The target is a bacterial response regulator, a type of protein that relays signals in two-component systems. The site is a surface where helices, strands and loops meet, offering aromatic and aliphatic side chains alongside polar groups.

Target sequence: MHDRRHVTLLYAEDNPDHAQLVVRCLRKHCGDDAVIRLVNDGQAALDYLLRRGEYRDPRNSPRPRVVLLDLRLPKRDGLDVLRTVKETPSLSDIPVVVLTSSEAPGDVVEAYESHANSFLVKPVAFEQFSRMMKNLCSYWLCWNCAADNGGSRTA

Starting minibinder: GIGEVTKEFAKEVLKENEEFREEVKKIVKYVIKNNSGKIDFDEEQRDAMASMFAIPLYILLKPYVDPDESDLDGLEELARELLDEVMDEQ

Modelled complex:
Amino acid sequence: MHDRRHVTLLYAEDNPDHAQLVVRCLRKHCGDDAVIRLVNDGQAALDYLLRRGEYRDPRNSPRPRVVLLDLRLPKRDGLDVLRTVKETPSLSDIPVVVLTSSEAPGDVVEAYESHANSFLVKPVAFEQFSRMMKNLCSYWLCWNCAADNGGSRTA
Amino acid sequence: GIGEVTKEFAKEVLKENEEFREEVKKIVKYVIKNNSGKIDFDEEQRDAMASMFAIPLYILLKPYVDPDESDLDGLEELARELLDEVMDEQ
């Protein structure tokens, strides 16, 4: 029921090499604190979040603590996923962190106007990437898990 | 060093370009608003958020100043200053 190891990160990414790198870095910095659920297109991300199709059973679609979202996804654009989450009342409090290859200022502006919680660019330099994933893990997965403990400490 | 010069040029652009400064502060306000109900922004949390905001700050600065991508530390310092400024105004 309560479990620090059941914190779910939903990661929407269609490039398997990028997905493996991100997942490896997240596990390095968060260890067993998070379960990473990977979807590889925007429709799958929406189906997971809205519990449709293969994700209808909540055991296959646990509510994510945070969504890590590439803007460039097949089938449904990442901005469509972002807007759906933030415009759906039952989902709107789920943090969405954009992680994308786009360096367009218009994408940054549009993402934050659509209520993204953070906007990250997949870095070229590995040291910067490792530091970024460490901070993401600490802030959204590990630290936020401790902060999101409705009624846990009562005695 | 180089990071120090880039930070100072970025600060001067923000000081001299009111429209751009307001756009950057609007984004910082979104960062604060979109995250304020989930955490208490103590010093460690502000540092982590500033580190994550440095990259969008770099993107926003590119048209005005060509900051060195290797100077992420200088941009993190600037991002922290902007975050603190907007937090203190609220």

The starting design lay against this surface mainly through its second and third helices. Below, residues numbered above 90 belong to the target and the rest to the binder. Each round altered the baseline, the best design up to that point. All structures and binding effects were computed, not measured, and may be mistaken.

The first round made the change I59F in helix 3, and predicted affinity decreased. Isoleucine had rested against the target's E103, P105, V108, F119 and V121. With phenylalanine, no reliable complex could be modelled. The ring may have been too bulky for this largely nonpolar patch.

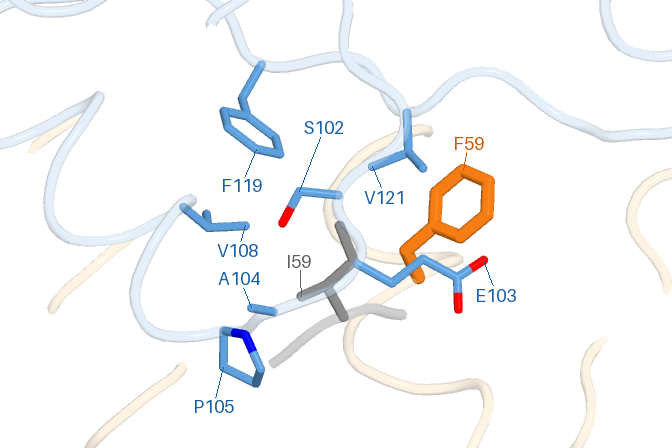
I59F beside target residues E103, P105, V108, F119 and V121, with the old side chain gray, the new one orange and the target's residues blue. Only one of the repeated predictions is pictured each time, with dashes for its possible hydrogen bonds; some don't hold up in repeat predictions, and the text doesn't count them.

Round two combined N34A in helix 2 with K38R in the following loop, and came out ahead in the prediction. Alanine gave up asparagine's contact with H115 and its hydrogen bond to the A116 backbone, but still touched N117 and bonded to it through the main chain. Lysine had only grazed the target, whereas arginine hydrogen-bonded to the D93 backbone and lay against P95. Elsewhere, binder F53 reached Y112, while contacts with N135 and a salt bridge to R131 disappeared. Either change could have been responsible, and both entered the baseline.

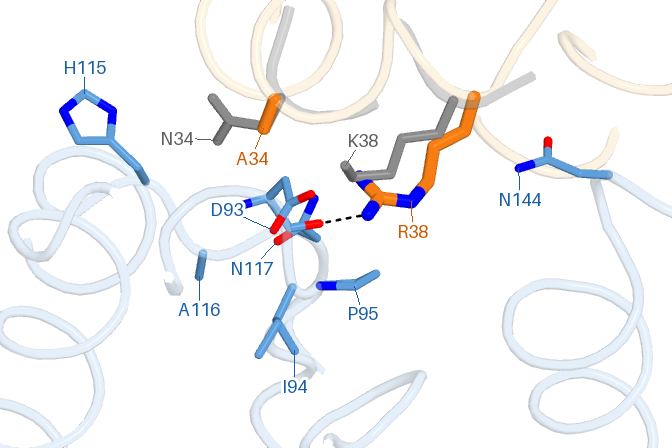
K38R and N34A with target residues D93, P95, H115, A116 and N117.

N35A in helix 2 and F53L in helix 3, the changes of round three, were predicted to impair binding severely. N35 had hydrogen-bonded to both the side chain and backbone of N117 and touched W140, while F53 had leaned on Y112. The variant had no dependable placement. Alanine cannot make those side-chain bonds, a plausible cause, though the lost aromatic ring may also have mattered.

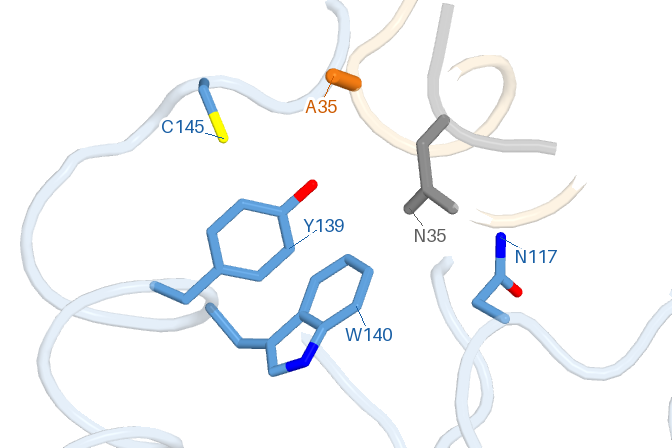
N35A near target residues N117, Y139 and W140.

In round four, predicted affinity fell with A34S. Serine kept the main-chain bond to N117 but settled against H115 instead of N117, and its hydroxyl found no hydrogen-bond partner on the target. A small nonpolar side chain seemed to suit this spot, perhaps because covering a polar group costs it its bonds to water.

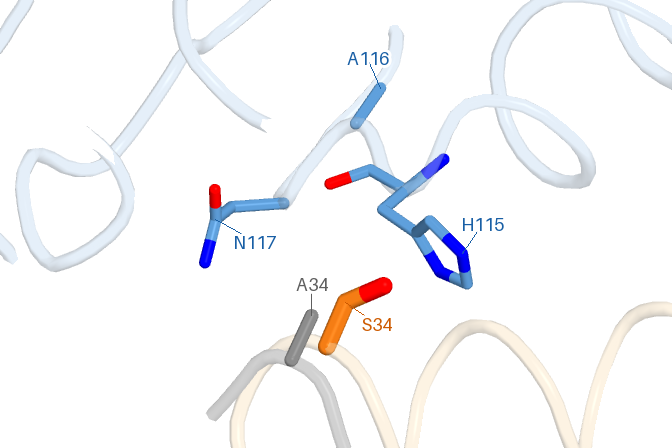
A34S with target residues H115, A116 and N117.

Round five made two loop changes, R38E and I39V, and was inferior by the score. R38 had engaged D93 and P95, and I39 had touched W143. Neither replacement kept a stable contact, and the binder shifted on the target. Glutamate cannot donate arginine's hydrogen bond and might be repelled by D93, while valine has less reach than isoleucine, so both could have contributed.

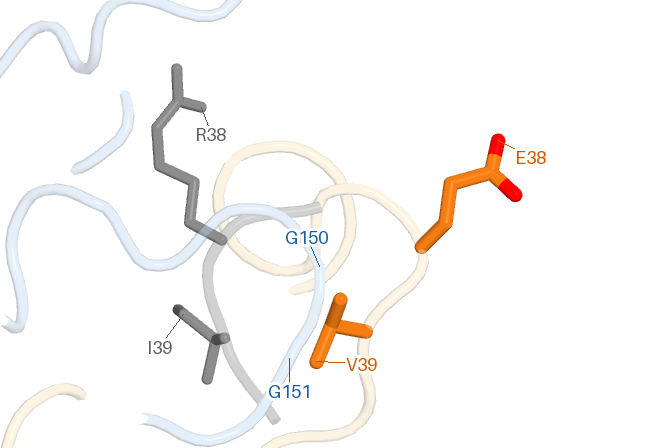
R38E and I39V near target residues G150 and G151, with the old binder laid onto the new pose.

With I27L in helix 2, round six saw predicted affinity fall sharply. Leucine touched V109 and Y112 just as isoleucine had, so its own contacts did not explain the result. Nearby, however, Y30 lost H115 and F53 lost Y112, although I59 gained F119. Moving the side chain's branch point may have disturbed the packing around Y112.

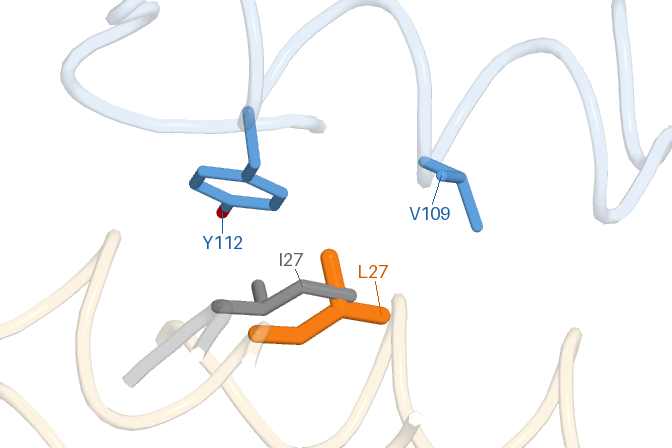
I27L against target residues V109 and Y112.

Round seven paired Q45T with M52L, both in helix 3, and came out behind in the prediction. Glutamine had lain on W143, whereas threonine only brushed Y139. Leucine kept methionine's contacts with L120 and Y139 but traded W140 for N135. Despite some new contacts along helix 3, binder N35 lost both hydrogen bonds to N117. A branched residue at 52 may have displaced this part of the interface, though the threonine could not be excluded.

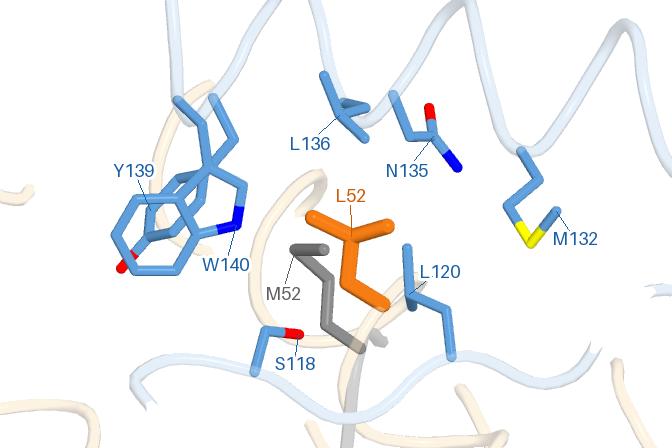
M52L among target residues L120, N135, Y139 and W140.

Y30R in helix 2 and M49I in helix 3 left predicted affinity about the same in round eight. Arginine kept tyrosine's contacts with Y112 and E113 but not H115, and isoleucine touched Y139 as methionine had. Arginine's long, flat-ended side chain could apparently cover much of the same surface as the ring. The baseline stayed as it was.

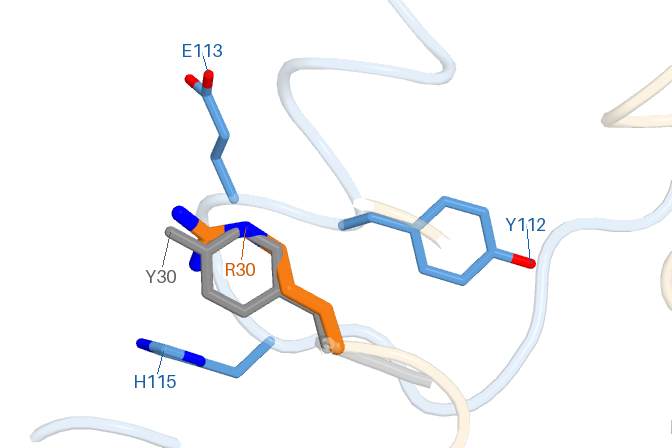
Y30R with target residues Y112, E113 and H115.

Round nine introduced M52Q in helix 3 and P67S in the loop after it, and predicted affinity increased greatly. Methionine had simply rested against L120, Y139 and W140. Glutamine, similarly long and flexible, stayed against W140 and formed hydrogen bonds to both it and S118. Its amide apparently satisfied polar groups tucked among the nonpolar ones. Position 67 had no lasting target contact before or after, which pointed to Q52, although it was never tested alone. Both changes were carried forward.

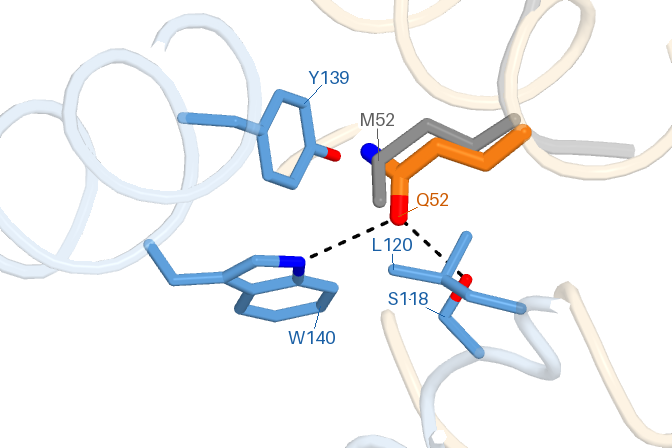
M52Q with target residues S118, L120, Y139 and W140.

In round ten, M49L made no real difference to predicted binding and was not adopted. Methionine had touched Y139 and W140, while leucine only skimmed N117 and Y139. Close packing at this helix 3 position therefore seemed to contribute little.

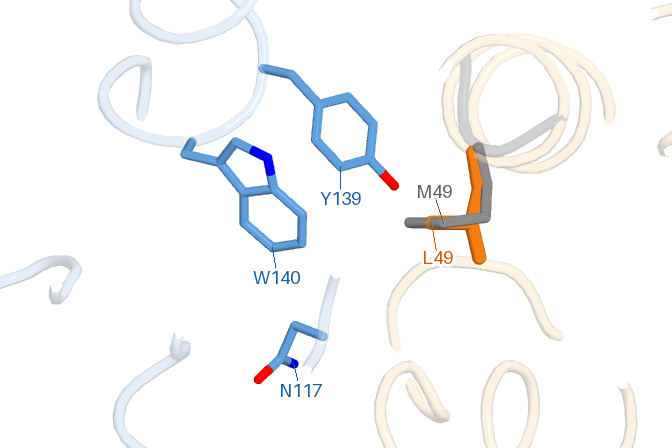
M49L near target residues N117, Y139 and W140.

Round eleven, with Y30F and N35E in helix 2, was far inferior by the score. Y30 had spanned Y112, E113 and H115, and N35 had been hydrogen-bonded to N117. No trustworthy complex emerged. Phenylalanine lacks tyrosine's hydroxyl, and glutamate replaces an amide with a charged group that cannot donate hydrogen bonds, so either might have been at fault.

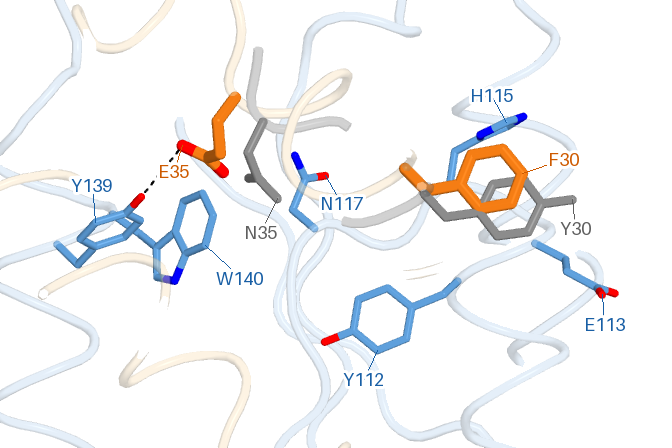
N35E and Y30F with target residues Y112, E113, H115, N117 and W140.

The single change A48E in helix 3 was predicted to improve binding in round twelve. Both alanine and glutamate touched Y139, but the neighbouring Q45 now gained a main-chain hydrogen bond to that tyrosine, while L60 lost contact with P105. The longer side chain may have covered more of the ring and seated the helix slightly differently. No salt bridge appeared to account for the gain. E48 joined the baseline.

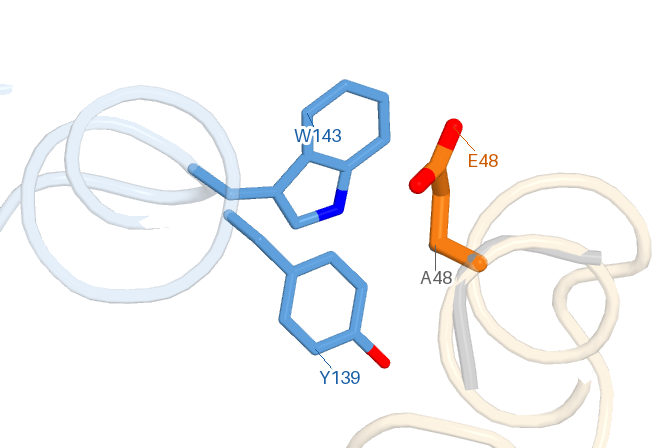
A48E beside target residues Y139 and W143.

Round thirteen brought E23L and Y30F, both in helix 2, and predicted affinity decreased steeply. E23 had made only glancing contact with V109, while Y30 had covered Y112, E113 and H115. The variant could not be placed with confidence. Since position 23 was peripheral, suspicion fell on Y30F, though losing an exposed charge might also have affected the helix.

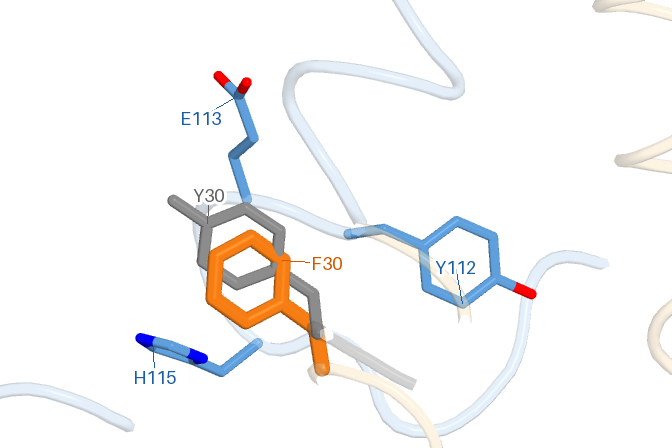
Y30F with target residues Y112, E113 and H115.

In round fourteen, Y30F and N35E were applied to the baseline that now carried E48, and came out far behind in the prediction. Again no credible complex replaced the one in which Y30 lay by Y112 and N35 bonded to N117. The gain from E48 evidently could not offset this pair.

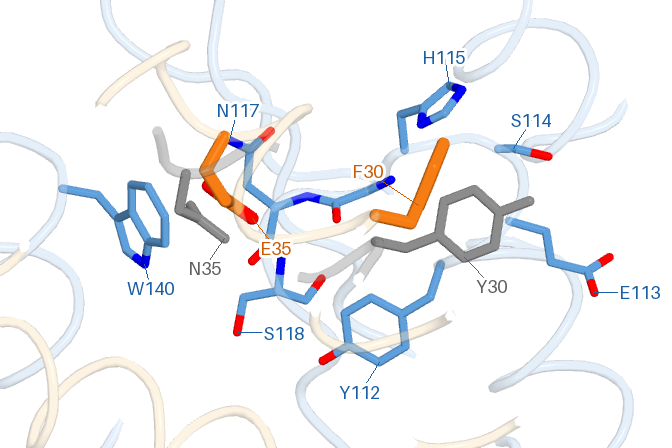
Y30F and N35E near target residues Y112, E113, H115, N117 and W140, with the variant laid onto the earlier design's pose.

Round fifteen combined N35E with the loop change E69N, and was predicted to impair binding greatly. Its position on the target was uncertain. E69 had held no persistent contact in the baseline, and Y30 was intact, so the likeliest cause was the loss of the N35 amide that paired with N117.

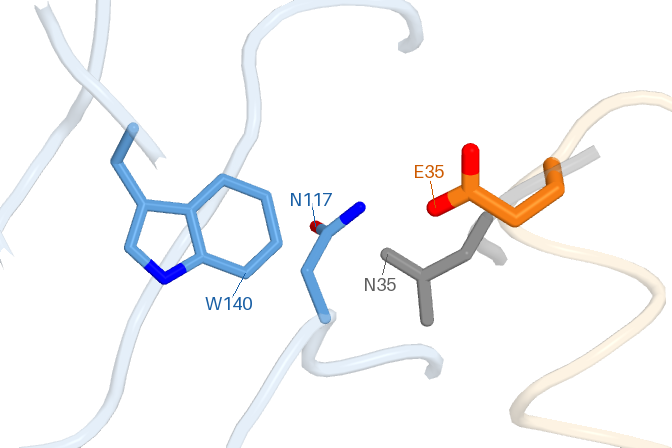
N35E near target residues N117 and W140, with the variant laid onto the earlier design's pose.

Predicted affinity held roughly level when round sixteen made the change Q45A in helix 3. Alanine lost glutamine's packing against Y139 and W143 but kept the hydrogen bond to Y139, which came from the binder's main chain. The side chain thus appeared dispensable, though the baseline retained it.

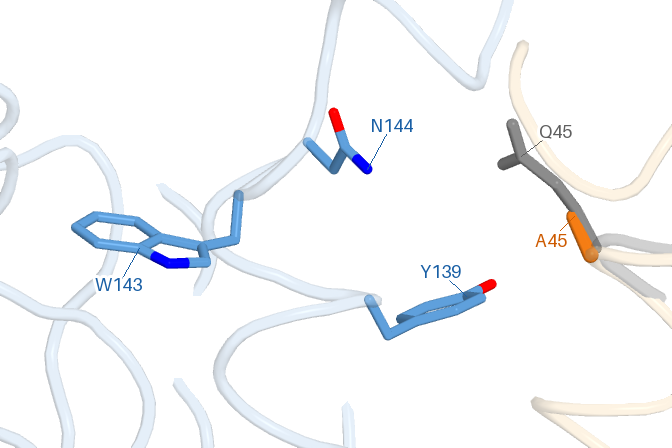
Q45A with target residues Y139, W143 and N144.

In round seventeen, I27V and Y30F in helix 2 made predicted affinity fall heavily. Both original residues had pressed on Y112, with I27 also touching V109, and the variant gave no convincing complex. Valine may have left a gap. Every design with F30 had also fared poorly, hinting that a polar tip mattered there, as both tyrosine and arginine have one. Y30F was never tested alone, however.

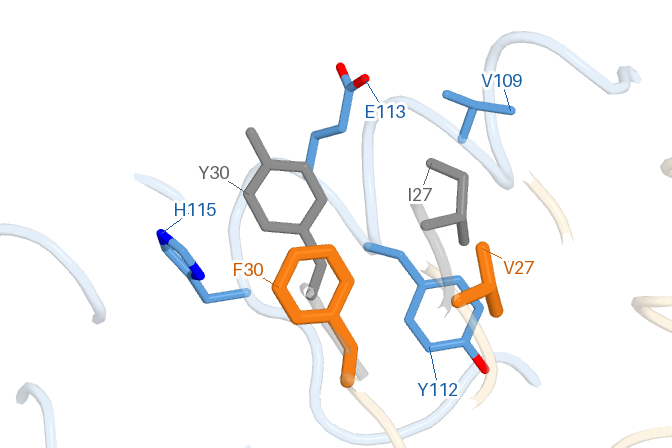
Y30F and I27V with target residues V109, Y112, E113 and H115.

The best design overall was that of round twelve, carrying N34A, K38R, A48E, M52Q and P67S. It was far superior to the start by the score, and its interface was modelled with confidence. In it, R38 lay against Y139 and W140 and bonded to the Y139 backbone, having left D93.

Final sequence: GIGEVTKEFAKEVLKENEEFREEVKKIVKYVIKANSGRIDFDEEQRDEMASQFAIPLYILLKPYVDSDESDLDGLEELARELLDEVMDEQ

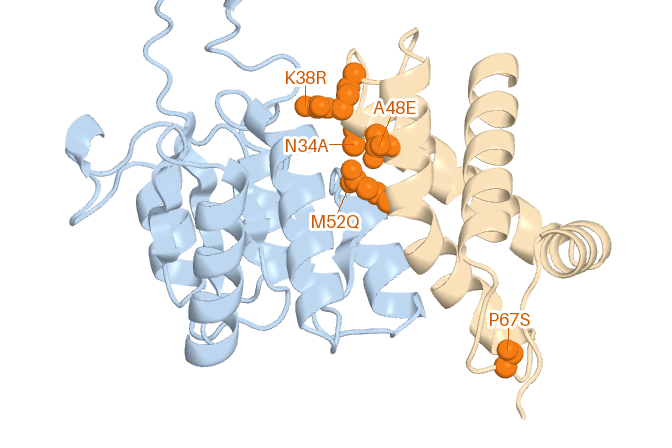
The whole final complex, with the target pale blue, the binder pale orange and the side chains that differ from the start as orange spheres.

For this target, the predictions favor close nonpolar packing anchored by well-placed amides. They favor isoleucine at binder position 27 against V109 and Y112, a polar-tipped residue such as tyrosine at 30, and isoleucine at 59 against P105 and V108. Asparagine at 35 pairs with N117, helped by alanine at 34, and glutamine at 52 bonds to S118 and W140. Glutamate at 48 and probably arginine at 38 suit the region around Y139, while positions 45 and 49 tolerate some variation. The predictions argue against leucine at 27, serine at 34 and phenylalanine at 59. On the evidence of paired changes only, they also disfavor replacing N35, or placing phenylalanine at 30, glutamate at 38 or leucine at 52.